# Minibinder design against a bacterial GAF domain-containing protein

The starting design is a 75-residue, four-helix minibinder that lies across a helical face of its target, a bacterial GAF domain-containing protein.

Target sequence: MIAGMQVGLFFQRAQTVRKFLAAAVKVAENSYCTDEIRWASPLLASAQQPHVNMSTTLNLVSEMERIASALGAETGGAPGVSLSVVAEKIAKNLGVRNDEVAILAVSTRWRHLHFLVPEALKNIGFVPLSSNSALSARTARESRPEIENNFASTRHATIFESVKVAPDDGGTIQKMVSAPILLDGRVIGVIQVSRKGANPHSAGPDFTSQDLGNILALCKPLGKMLRHIAGE

Starting design: SMTLDERIAKLLGPANNEIYETIIRLLNEQGGDPVVIVDQARRELGYSSPEAFKMRVFRIAKKLAPLLEEWEAEQ

The binder's Y20, I23, I24, V57, I60, A61 and L64 surround the target's F20, while its V35, V38 and K54 rest on the target's V27. Binder F58 meets target A28 and E36. Salt bridges join binder D5 to target R13 and binder E72 to target R18.

All structures and outcomes here are computed rather than measured, with each effect taken from how a prediction rates the interface. Substitutions are always in the binder, and each design is built on and compared with the baseline, the best design so far.

## 1. K54H and A65Y

With K54H and A65Y, the design scores level with the baseline. H54 stays on the target's V27 and adds a hydrogen bond to its S31, while the larger Y65 reaches target P42 as well as L43. The added contacts bring no net gain, and neither substitution is kept.

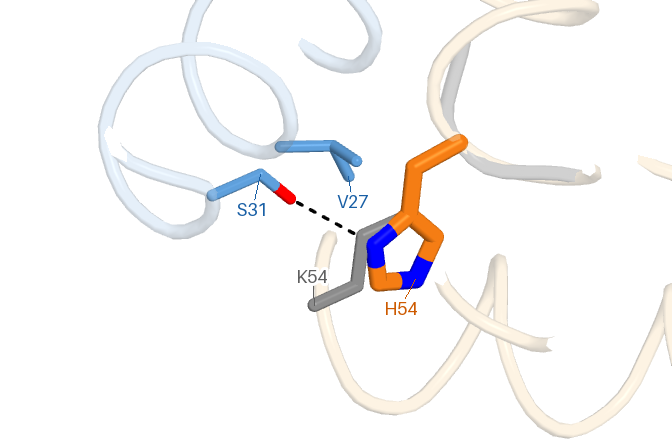
K54H beside target V27 and S31, with the old binder overlaid on the new pose, the old side chain gray, the new one orange and target residues blue. Throughout, dashed lines are the polar contacts of just the one model drawn; the description keeps to bonds found in a majority of the models.

## 2. D5L, D33E, A61I and E69Q

The combination of D5L, D33E, A61I and E69Q is predicted to weaken binding. No reliable pose emerges, so explanations are tentative. Leucine cannot keep D5's salt bridge to target R13, and a branched isoleucine may crowd the space where A61 meets target F20.

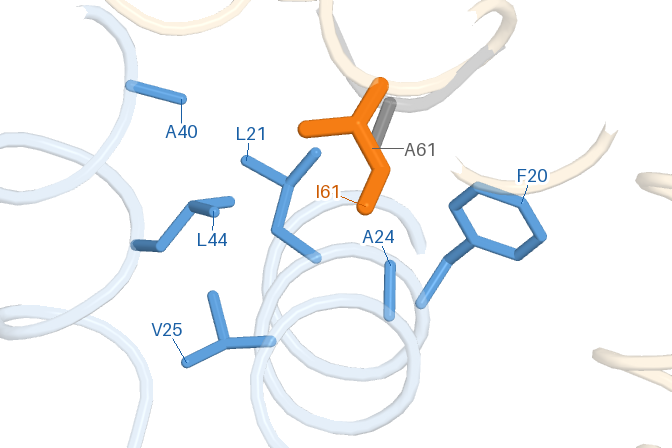
A61I overlaid on the baseline pose, near target F20, L21, A24 and L44.

## 3. I24L and R59Q

Predicted binding is essentially unchanged by I24L and R59Q. Leucine covers target T16 and F20 as its isomer does, and neither residue at binder position 59 holds a steady contact. Binder A61 slips off target F20, and the baseline stays.

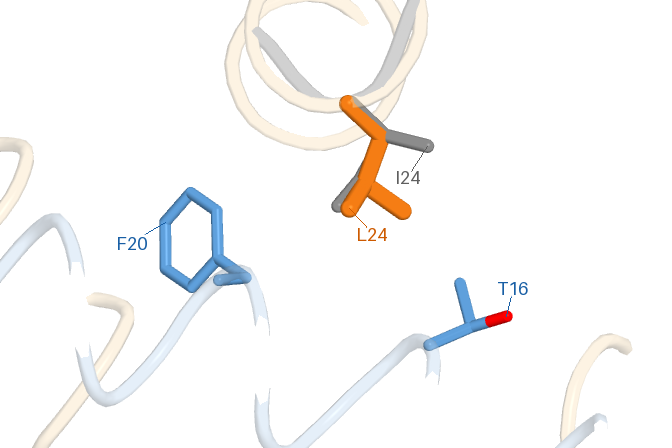
I24L against target T16 and F20, with the old binder overlaid on the new pose.

## 4. I23M, F58K, A61M and E69L

This design, carrying I23M, F58K, A61M and E69L, scores below the baseline. Its placement is uncertain. F58K trades a ring packed against target A28 and E36 for a flexible, charged chain, and A61M again adds bulk beside target F20. Either could contribute.

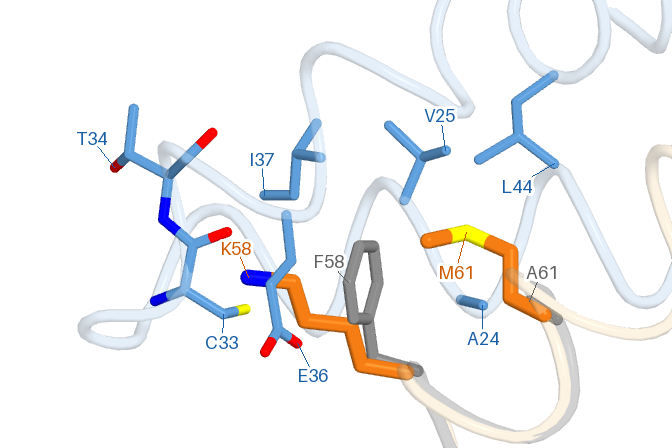
F58K and A61M overlaid on the baseline pose, near target A24, E36, I37 and L44.

## 5. L27Q, D33Y, K62M and Q75M

Together, L27Q, D33Y, K62M and Q75M leave the predicted stability of the complex about the same. Q27 still lies against target K19 and adds a hydrogen bond to its backbone. M62 moves from target W39 to A40 and L44, M75 reaches target F11, and Y33 finds no lasting partner. Losses may offset these gains: binder N28 gives up its hydrogen bond to target K19, F58 leaves target E36, and A65 leaves target L43. Nothing is carried forward.

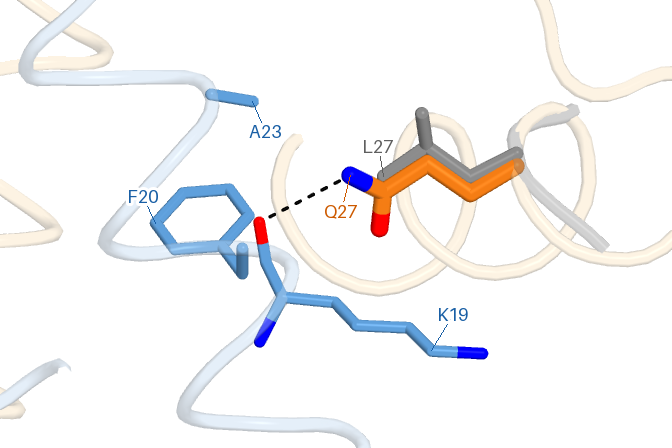
L27Q beside target K19, F20 and A23, with the old binder overlaid on the new pose.

## 6. D5Y, I23M, E72I and Q75F

The design with D5Y, I23M, E72I and Q75F scores on a par with the baseline and is not kept. The salt bridges to target R13 and R18 disappear, suggesting that neither is essential. In a shifted pose, I72 meets target S46 and A47, and F75 meets target H51 and Q210. M23 stays on target F20, so it is unlikely to explain design 4 alone.

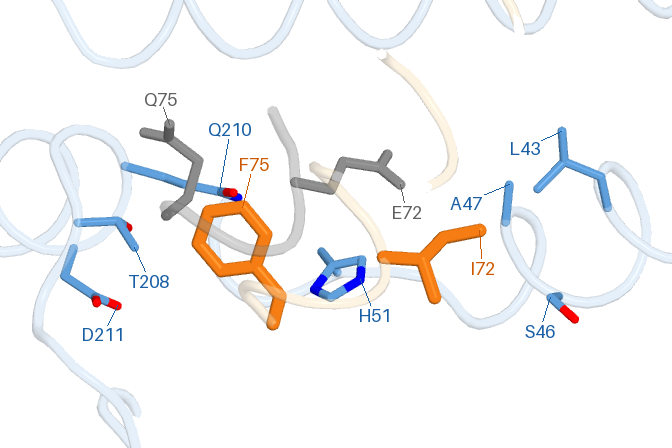
E72I and Q75F near target S46, A47, H51 and Q210, with the old binder overlaid on the new pose.

## 7. E69Y and E72R

E69Y and E72R make little difference to predicted binding. Reversing the charge at binder position 72 removes the salt bridge to target R18, and both new side chains only graze target L43. The pose shifts, bringing binder K54 to target S31 and binder F58 to target V27, perhaps in compensation. The baseline stands.

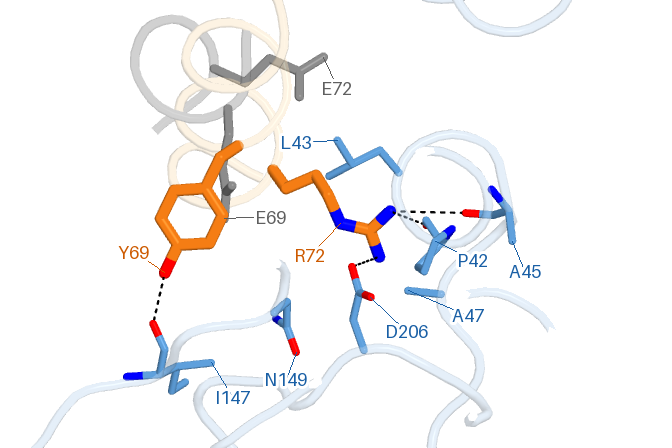
E72R and E69Y near target P42, L43 and A47, with the old binder overlaid on the new pose.

## 8. M55N and W71I

After M55N and W71I, the design scores about even with the baseline. The shorter, polar N55 loses methionine's packing on target C33 and E36, and I71 only brushes target F10, where tryptophan rests. The pose adjusts here too, so both original contacts seem replaceable. Neither substitution is retained.

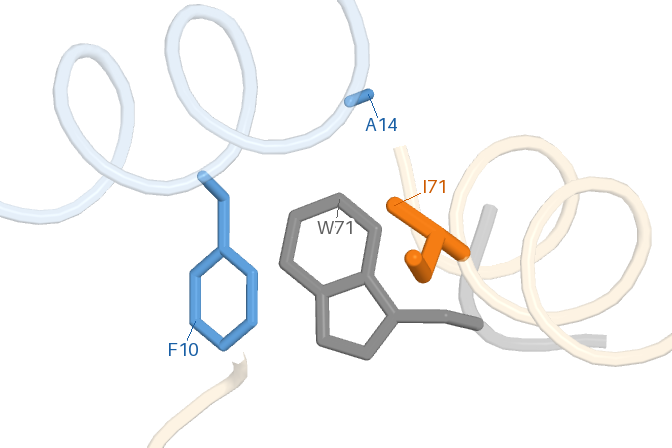
W71I near target F10 and A14, with the old binder overlaid on the new pose.

## 9. V57A, L64F, E69L and E72W

Combining V57A, L64F, E69L and E72W is predicted to destabilize the complex. Binder V57 and L64 both flank target F20, so shrinking one and enlarging the other may spoil the fit. Without a dependable pose, the bulky W72 cannot be ruled out either.

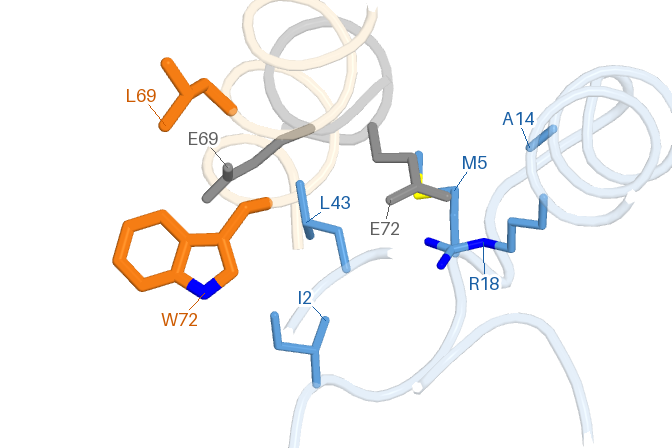
E72W and E69L overlaid on the baseline pose, near target A14, R18 and L43.

## 10. Y20D, I23K, K62S and E72W

Y20D, I23K, K62S and E72W are jointly predicted to impair binding. The binder has no clear placement. Y20D and I23K put charges where largely nonpolar side chains cover target F20, a plausible cost because burying a charge strips away its water. E72W, shared with design 9, remains another candidate.

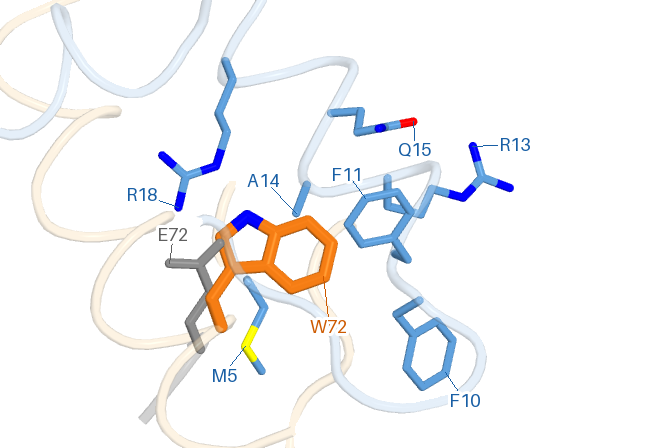
E72W overlaid on the baseline pose, near target F10, A14 and R18.

## 11. Y20F, I24M, L68R and E69R

With Y20F, I24M, L68R and E69R, the design scores below the baseline. The pose is unresolved, but Y20F and I24M are chemically mild. L68R is more drastic, replacing a leucine that packs on target A14, V17 and R18 with a positive charge that R18 could repel.

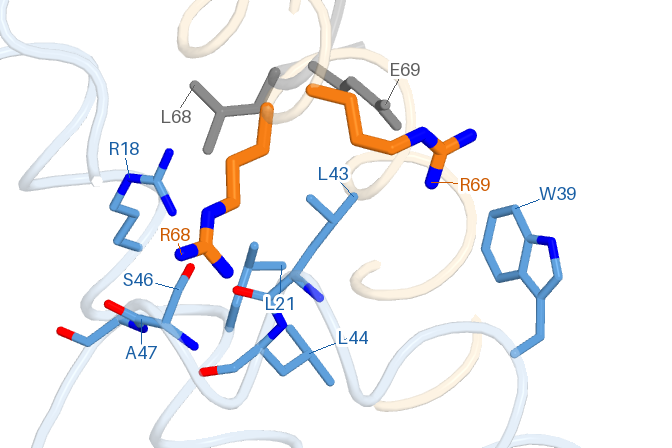
L68R and E69R overlaid on the baseline pose, near target R18, L21 and L43.

## 12. Y20W and K62V

The pair Y20W and K62V is predicted to improve binding. Tyrosine packs only on target F20, whereas tryptophan's broader ring also covers T16 and V17. V62 packs on target L44 in place of lysine's contact with W39. Binder M55 and F58 gain target I37 and L44 respectively, and binder E51 hydrogen-bonds to target S31, although binder L64 and A65 lose some packing. Better burial of nonpolar surface is a likely reason, though the substitutions' shares cannot be separated. This design becomes the baseline.

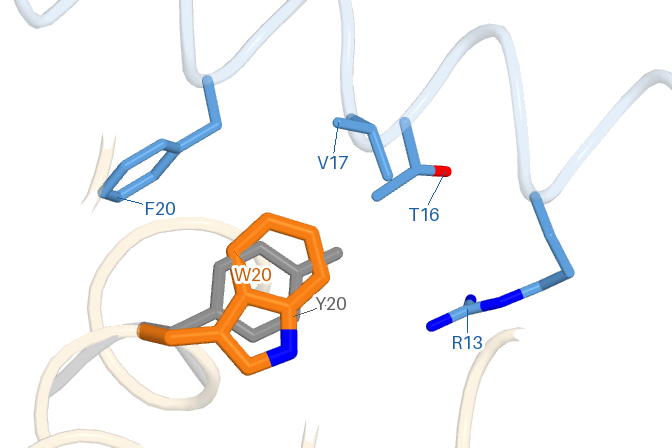
Y20W against target T16, V17 and F20, with the old binder overlaid on the new pose.

## 13. D5R, L27I, V57L and E72K

The design with D5R, L27I, V57L and E72K scores far below the new baseline and yields no trustworthy pose. D5R and E72K place positive charges opposite target R13 and R18, though design 7 tolerates a reversal at position 72. L27I and V57L may also disturb the fit against target K19 and F20.

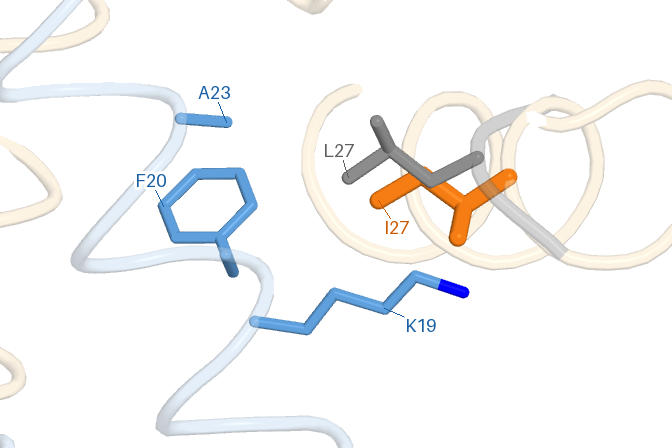
L27I overlaid on the baseline pose, near target K19, F20 and A23.

## 14. F58I and L68K

F58I and L68K are predicted to weaken binding sharply. In the baseline, F58 fills a nonpolar patch formed by target A28, I37, A40 and L44, which the smaller isoleucine may fill poorly. L68K, like L68R, brings a positive charge toward target V17 and R18. The uncertain pose leaves both explanations open.

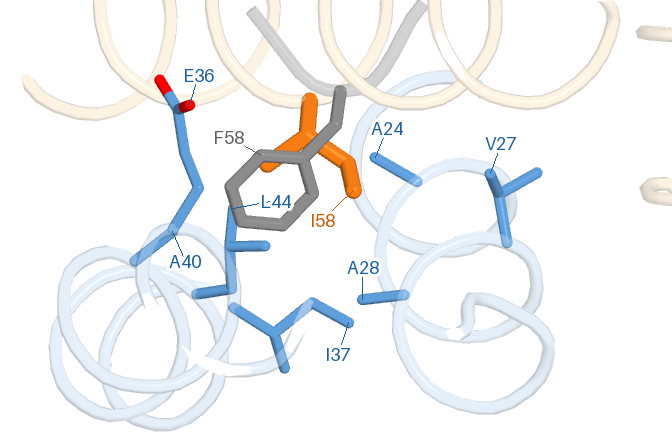
F58I with target A28, I37, A40 and L44.

## 15. I24M, V38L, F58D and A65S

The set I24M, V38L, F58D and A65S is predicted to destabilize the complex greatly. No convincing pose is found, but aspartate would put a short, charged group into F58's nonpolar patch, near the target's acidic E36. Lysine, isoleucine and aspartate at position 58 all accompany losses, which points to a need for the ring, although none is tested alone.

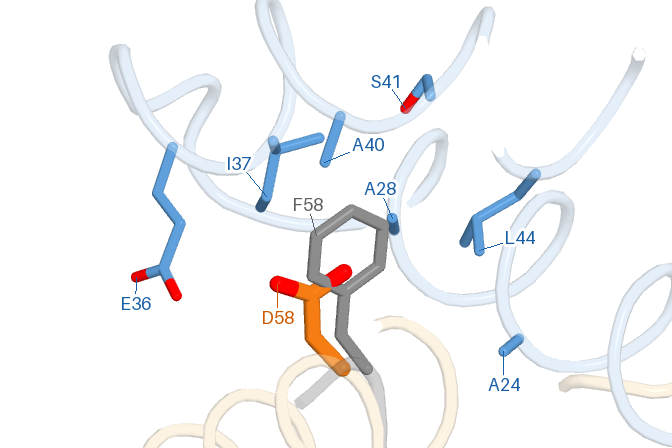
F58D overlaid on the baseline pose, near target A28, E36, I37, A40 and L44.

## 16. V35N, P66V, E69F and E70Q

With V35N, P66V, E69F and E70Q, the design scores far above the baseline. N35 keeps valine's contacts with target V27 and N30, while binder helix 4 engages an additional surface. Neither P66 nor E70 has a steady partner in the baseline. Now V66 packs on target P145, L182 and L216, and Q70 hydrogen-bonds to the backbone of target P180 and L182 while lying against C219 and K220. Whereas E69 touches target A47 and M54, F69 sits among target L43, S46, A47, G213 and L216.

Binder M2 and R7 also reach target D184, while binder V62 leaves target L44 and binder L68 leaves target R18. The wider interface probably explains the gain, and removing proline may help the helix, but no single substitution can be credited. All are kept.

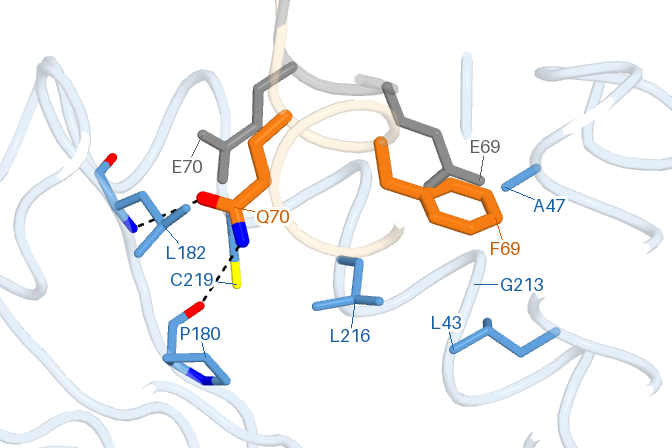
E69F and E70Q among target L43, A47, P180, L182 and L216, with the old binder overlaid on the new pose.

## What the target wants from a binder

Design 16 is the best overall. It carries Y20W, V35N, K62V, P66V, E69F and E70Q, has a confidently modelled interface, and scores far above the start.

Final design: SMTLDERIAKLLGPANNEIWETIIRLLNEQGGDPNVIVDQARRELGYSSPEAFKMRVFRIAVKLAVLLFQWEAEQ

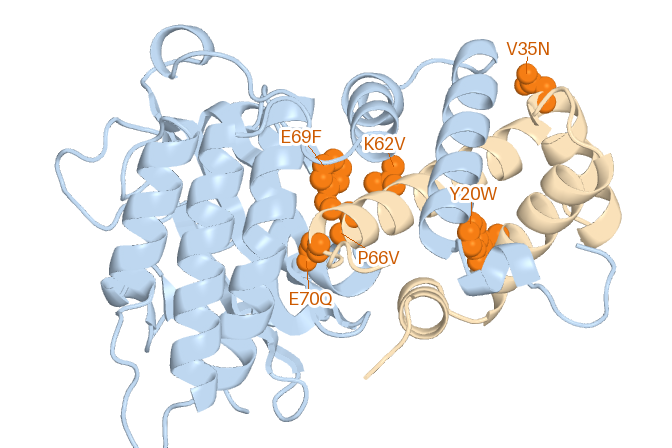
The final complex, with the target pale blue, the binder pale orange and side chains that differ from the start as orange spheres.

The predictions favor a close nonpolar fit around target F20, supplied by binder W20, I23, I24, V57, I60, L64 and a small A61. They also favor phenylalanine at binder position 58 for the target's A28, I37, A40 and L44 patch, and leucine at 68 against target V17.

The largest predicted gain comes with reaching the target surface around L182 and L216. There the binder uses a compact nonpolar V66, an aromatic F69 and a neutral Q70 whose amide suits the target's backbone. Binder L11, V62 and L67 extend this packing, and binder R7 forms a salt bridge with target D184.

The starting salt bridges at binder positions 5 and 72 appear dispensable. On the evidence of combined substitutions, the predictions argue against charges at binder positions 20, 23 and 68, extra bulk at 61, and loss of the ring at 58.